Engineer: The target is the ribosomal silencing factor RsfS from an Anaerolineae bacterium: MTTPVQEQKTVAAGAAGAASLTSTELAHKIIDLVEDKQASNITLLDLRQISVLADYFVICTSESDRQTAAIVDSVAMDLKRGGTRPLNPAEGGKGAGWTLLDFADVVLHVFDPTTRQFYNLEELWKDAPVVVKIQ

The starting design is a 79-residue minibinder: MTLEEIRERLEELKAKMPDPAAADMALQWYRRVARAMRRRRGREEEVEAVRREGLRVLKYLLRLVEEALAAQEAAEAAQ

Backbone model:
Amino acid sequence: MTTPVQEQKTVAAGAAGAASLTSTELAHKIIDLVEDKQASNITLLDLRQISVLADYFVICTSESDRQTAAIVDSVAMDLKRGGTRPLNPAEGGKGAGWTLLDFADVVLHVFDPTTRQFYNLEELWKDAPVVVKIQ
Amino acid sequence: MTLEEIRERLEELKAKMPDPAAADMALQWYRRVARAMRRRRGREEEVEAVRREGLRVLKYLLRLVEEALAAQEAAEAAQ
């Protein structure tokens, strides 16, 4: 059922390292990367019809600062190899219980369990379709 | 409330909090909203759309920060 985005010329740029991943492709790639690092409660919210701030949120849970670093480093490194960089270095960090990696149209949120419940971002954007829900 | 008024209030709350993590998160969102508006400078309808959604998100986060401070103050008073 899936039609390759490249055949629709959504990645028509010819420059190496300037690959034009759609936000949907980017979001799913991030899902795979965080799952590979054993993140739990992975949720992909499709914000395209309800938000002007982003196309997708990837929200996941990490059980330790070491795991959070592994998740963030894996996502940043793999996407950099493909020519995609975040707008800023990872924000938040050790001790805050929340780390954000902002790719403009797609935003990765890595929370510890308690902090995820406190912010309850899924409720704030509860009208968004949930495209992926793992664990 | 304007976005700048929310930012100022968050800075005030952050200064009062023994654990400022909630305020830091909200201020990070303020910076994201501000950046999104700057990127759309000159496109007034787009800037206003970002401002409107940004206000909704930041008012939500401001309420959470106020709740966190109240809980921290109550915990200190009970010791």
């Amino acid at each position: 059922m899936t039609t390759p985005v490249q055949e629709q010329k959504t990645v028509a740029a010819g420059a190496a390292g300037a690959a034009s991943l759609t936000s949907t492709e980017l979001a799913h790639k991030i899902i795979d990367l965080v799952e590979d690092k054993q993140a739990s409660n992975i949720t992909l919210l499709d914000l395209r019809q309800i938000s002007v701030l982003a196309d997708y949120f990837v929200i996941c849970t990490s059980e330790s600062d070491r795991q959070t670093a592994a998740i963030v480093d894996s996502v940043a490194m793999d996407l950099k190899r493909g020519g995609t960089r975040p707008l800023n270095p990872a924000e938040g960090g050790k001790g805050a219980g929340w780390t954000l990696l902002d790719f403009a149209d797609v935003v990765l949120h890595v929370f510890d369990p308690t902090t995820r419940q406190f912010y309850n971002l899924e409720e704030l954007w509860k009208d968004a379709p949930v495209v992926v829900k793992i664990q | 409330m304007t976005l700048e008024e929310i930012r100022e209030r968050l800075e005030e709350l952050k200064a009062k909090m023994p654990d400022p993590a909630a305020a830091d998160m909200a201020l990070q969102w303020y910076r994201r909203v501000a950046r999104a508006m700057r990127r759309r400078r000159g496109r007034e309808e787009e800037v206003e759309a970002v401002r409107r959604e940004g206000l909704r998100v930041l008012k939500y986060l401001l309420r959470l920060v106020e709740e966190a401070l109240a809980a921290q103050e109550a915990a200190e008073a009970a010791q």

Where do they meet?

Analyst: Binder helix 2 lies against the target's strands, around W98, D102 and H109. Helix 3 runs from the target loop at S51 to L53 across to a helical patch including F118, Y119 and L124. All structures and binding changes here are computed by a model, not measured.

Engineer: What does M25->V + R35->K do on helix 2?

Analyst: Predicted binding is weaker. V25 still rests on target W98, and position 35 only grazes the target either way. The contacts don't explain the loss, and neither change is isolated.

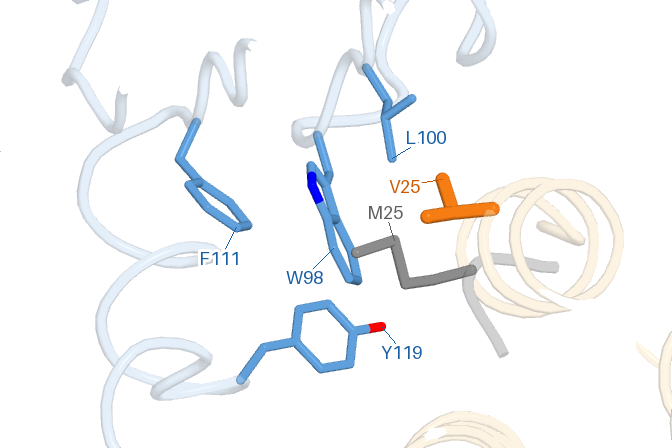
M25->V near target W98, L100, F111 and Y119, with the old side chain gray, the new one orange and target residues blue. In every panel, a dashed line is a polar contact in that particular model; the text follows the consensus of the predictions, so the two can differ.

Engineer: And W29->F on the starting design?

Analyst: Predicted affinity decreases. Tryptophan lies against target F57 and H109, whereas phenylalanine meets L53 and W125 instead. The smaller ring may fill this space less well.

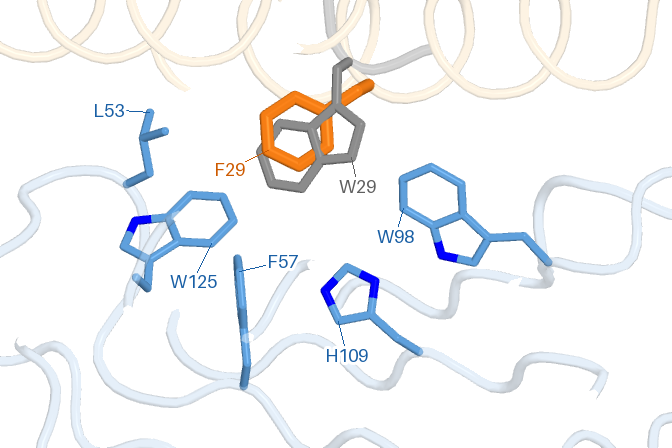
W29->F with target L53, F57, H109 and W125.

Engineer: What about Q28->W + W29->F?

Analyst: This variant is predicted to bind more tightly and becomes the current lead. W28 gives up glutamine's hydrogen bond to target E91 but spreads over E91, L100, D102 and V107, while F29 meets target F57, W98 and W125. Since W29->F alone is unfavorable, the gain appears to depend on W28, probably through its broad ring covering the strands.

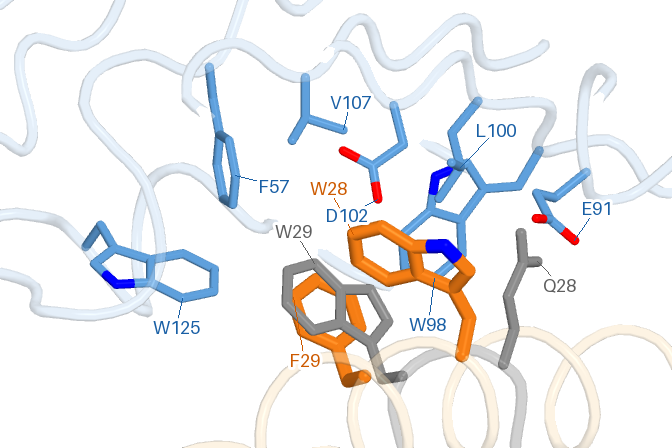
Q28->W + W29->F among target F57, W98, L100, V107 and W125.

Engineer: On helix 3, how does A49->V fare?

Analyst: Predicted binding is about the same, so A49 stays. Either side chain only brushes target V52, and the extra bulk finds little to cover.

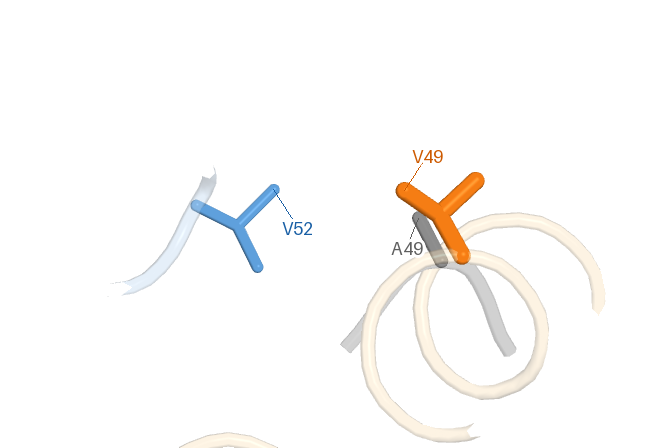
A49->V beside target V52.

Engineer: And A21->V, on helix 2?

Analyst: Predicted affinity hardly moves, and the lead stands. Valine sits against target A96 just as alanine does.

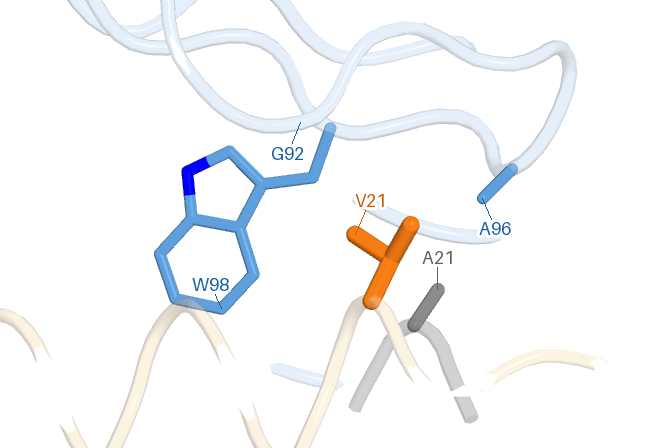
A21->V near target G92, A96 and W98.

Engineer: What happens with F29->I + E53->D?

Analyst: The pair is predicted to diminish binding sharply. I29 loses the ring's packing against target F57, W98 and W125. Binder E53, on helix 3, lies along the target's S51 to L53 loop and hydrogen-bonds to S51, W125 and the V52 backbone, but the shorter aspartate keeps only the bond to S51. Either loss could be responsible.

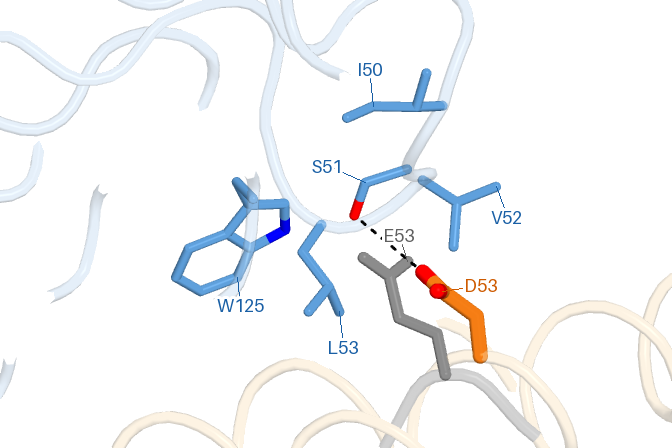
E53->D with target S51, V52, L53 and W125.

Engineer: How about E53->L + Y60->F?

Analyst: Predicted binding is far weaker. Leucine packs against target S51, L53 and W125 but cannot make glutamate's hydrogen bonds. F60 stays on target L124, without the hydroxyl that bonds to the Y119 backbone. The lost polar contacts are a plausible cause, though their shares are unknown.

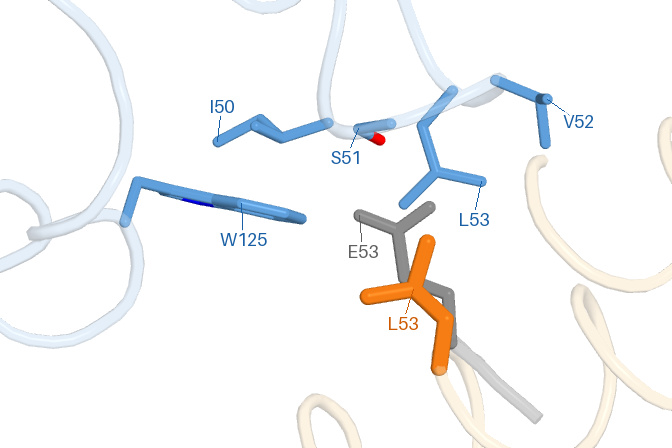
E53->L with target S51, V52, L53 and W125.

Engineer: What does M25->L do?

Analyst: It is predicted to boost binding, and this variant is now the current lead. Methionine touches target W98 and L100, while leucine keeps W98 and reaches F111 and Y119. The backbone of binder A22 also gains a hydrogen bond to target Y119. Leucine's shape seems to suit this aromatic cluster better.

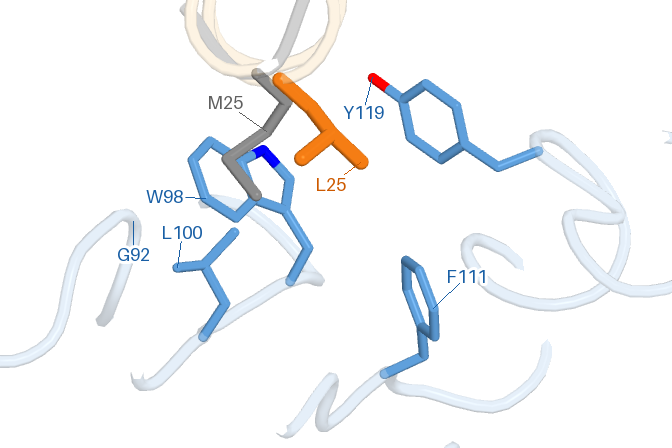
M25->L among target W98, L100, F111 and Y119.

Engineer: And V33->P + R40->L + Y60->F?

Analyst: Predicted affinity decreases steeply. P33 still touches target L53, L40 loses arginine's faint contact with target V52, and F60 forfeits the bond to the target's Y119 backbone. Binder L25 also slips off target F111 and Y119. A proline within helix 2 could distort it, but no change is isolated.

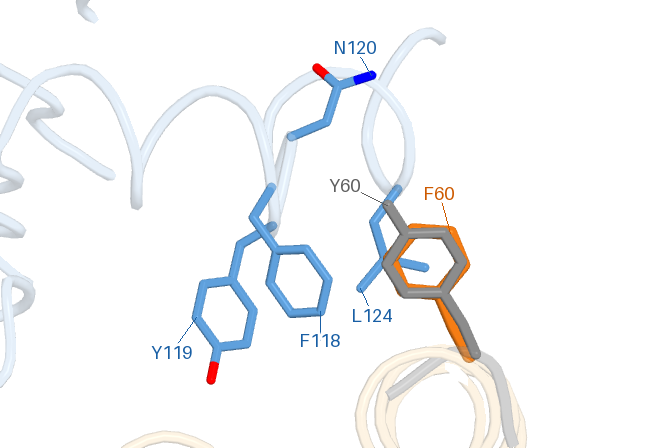
Y60->F near target F118, Y119, N120 and L124.

Engineer: What about R31->S + Y60->A + A68->Q?

Analyst: Predicted binding is essentially unchanged, so the lead stays. S31 drops a marginal contact with target E91, and Q68 meets target F118 as alanine does. A60 loses the backbone hydrogen bond and most of the contact with target L124, which binder L61 picks up. Y60 thus looks dispensable here, which casts doubt on blaming its hydroxyl for the earlier losses.

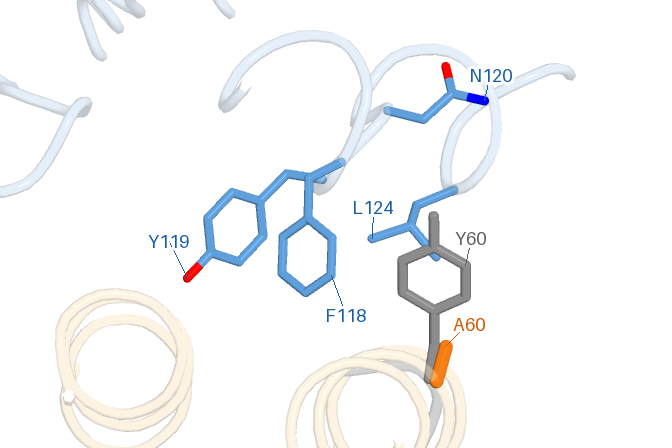
Y60->A near target F118, Y119, N120 and L124.

Engineer: How does R32->K fare on helix 2?

Analyst: Predicted affinity holds level, and R32 remains in the lead. Lysine keeps the salt bridge to target D102 and the hydrogen bond to the A104 backbone. It gives up arginine's contacts with target L53 at no evident cost.

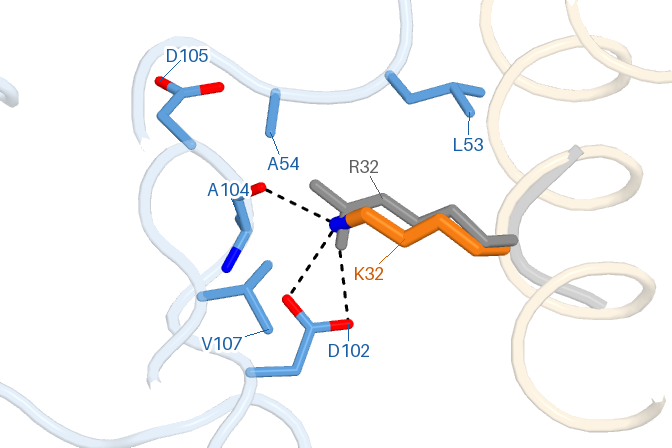
R32->K with target L53, D102 and A104.

Engineer: And R31->F?

Analyst: The variant is predicted to bind about as tightly as the lead, and is not kept. Arginine only skims target E91 here, and the ring finds no lasting partner.

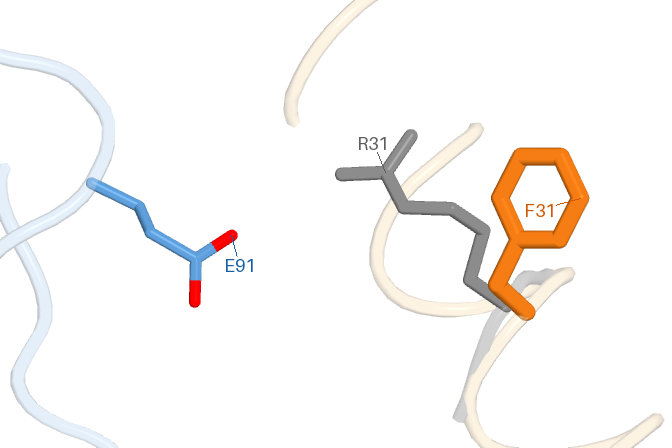
R31->F near target E91.

Engineer: What comes of R32->Y + R40->K + L64->A?

Analyst: Predicted binding is again similar, leaving the lead in place. Y32 loses the salt bridge but keeps the hydrogen bonds to the target's L53 and A104 backbone, and packs against L53, D102 and V107. K40 has no stable contact, and A64 keeps target F118 but loses Y119. A new salt bridge from binder R39 to target D105 may help offset these losses.

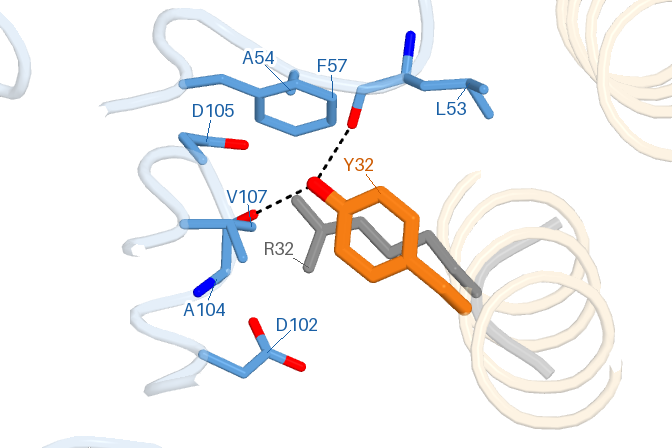
R32->Y with target L53, D102, A104 and V107.

Engineer: What about A22->P + L25->Y + R32->K?

Analyst: Predicted affinity increases, making this the current lead. Y25 keeps target W98 and Y119, trades F111 for L100 and H109, and hydrogen-bonds to H109. P22 loses alanine's backbone bond to target Y119, and K32 holds target D102 and A104. R32->K alone makes little difference, so the larger ring is a plausible source, though proline near the helix's start could contribute.

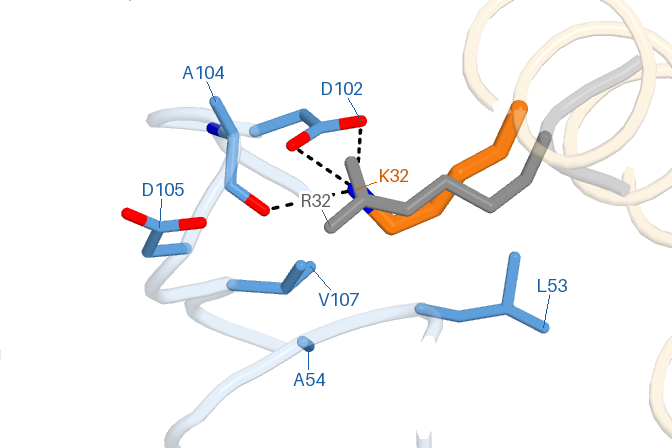
R32->K with target L53, D102 and A104.

Engineer: From there, what does Y25->I + R31->Q do?

Analyst: This variant is predicted to bind much more weakly. I25 touches only target G92 and W98, losing L100, H109 and Y119. Q31 loses the salt bridge that R31 makes with target E91 in this lead, so both changes may count. Still, isoleucine and valine at 25 both appear in unfavorable variants, suggesting that branching next to the backbone fits poorly.

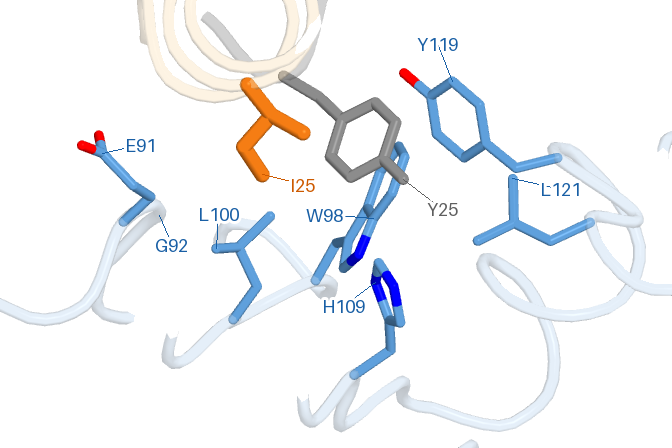
Y25->I among target G92, W98, L100, H109 and Y119.

Engineer: And W28->Y?

Analyst: There is no clear shift in predicted binding, so W28 stays. Tyrosine still covers target L100 and D102, losing V107 but adding a hydrogen bond to D102. Either large ring seems to serve.

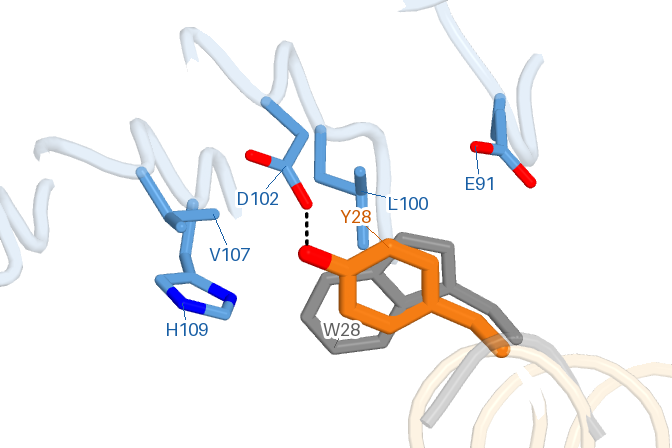
W28->Y with target L100, D102 and V107.

Engineer: What does Y25->F do?

Analyst: Predicted affinity is comparable, and the lead keeps Y25. Phenylalanine loses the hydrogen bond to target H109 but retains the packing and adds target F111 and L121. Filling this site appears to matter more than the hydroxyl.

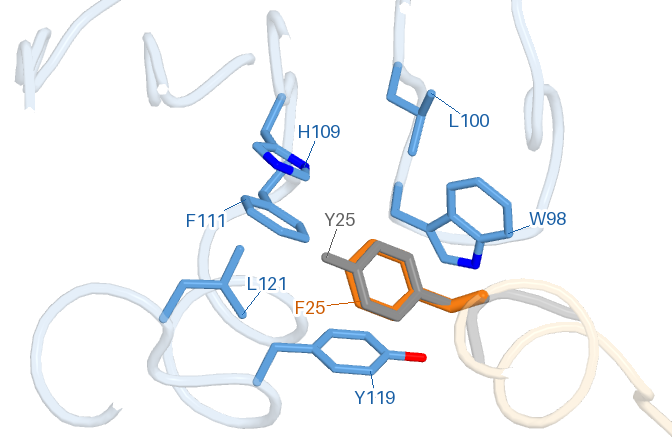
Y25->F among target W98, H109, F111, Y119 and L121.

Engineer: How about A21->G?

Analyst: Predicted binding barely changes, so A21 stays. Glycine loses the contact with target A96, but the hydrogen bond to target W98 comes from the binder's backbone and survives.

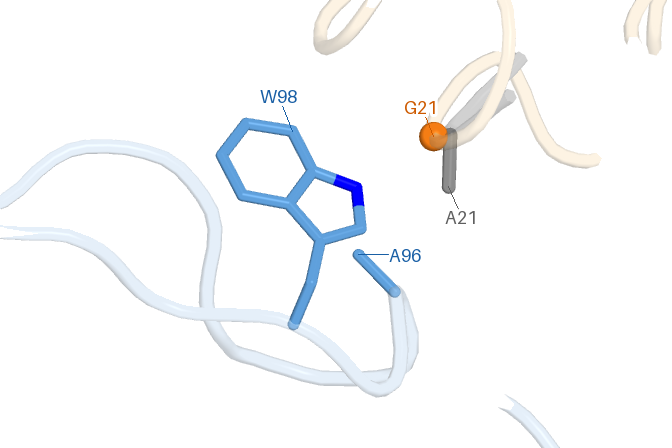
A21->G near target A96 and W98.

Engineer: And R56->K, on helix 3?

Analyst: It leaves predicted affinity about where it is, and is not adopted. Arginine only grazes target L124 and W125 in this lead, so lysine has little to lose by making no firm contact.

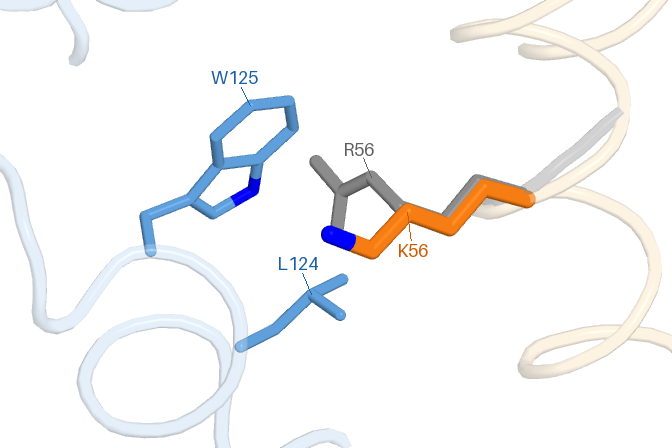
R56->K near target L124 and W125.

Engineer: Which design comes out best overall?

Analyst: The current lead, which differs from the start by A22->P + M25->Y + Q28->W + W29->F + R32->K. It is predicted to bind far more tightly than the starting design, and its modelled interface is confident.

Its sequence is: MTLEEIRERLEELKAKMPDPAPADYALWFYRKVARAMRRRRGREEEVEAVRREGLRVLKYLLRLVEEALAAQEAAEAAQ

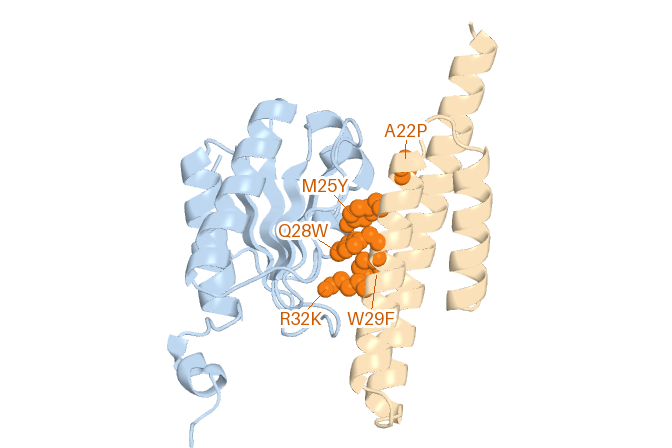
The final complex, with the target pale blue, the binder pale orange and the side chains that differ from the start as orange spheres.

Engineer: So what does this target want from a binder?

Analyst: The predictions favor large rings on helix 2, over the target's strands. Binder position 25 suits tyrosine or phenylalanine against target W98, L100, H109 and Y119. Position 28 suits tryptophan or tyrosine over target L100 and D102. Phenylalanine at 29 works alongside them, though it is unfavorable alone. Position 32 accepts arginine or lysine beside target D102, and tyrosine in one combination.

On helix 3, the predictions favor keeping E53, whose length and hydrogen bonds appear to fit the target's S51 loop. Binder V57, L61 and L64 provide hydrophobic contact with target W125, Y119 and F118. Binder positions 21, 49 and 56 tolerate the changes tried, while R31 may matter once it pairs with target E91.

The changes to avoid are valine or isoleucine at 25, isoleucine at 29, proline at 33, and aspartate or leucine at 53. Each appears only alongside other changes, so the predictions count against those combinations more firmly than against any single residue.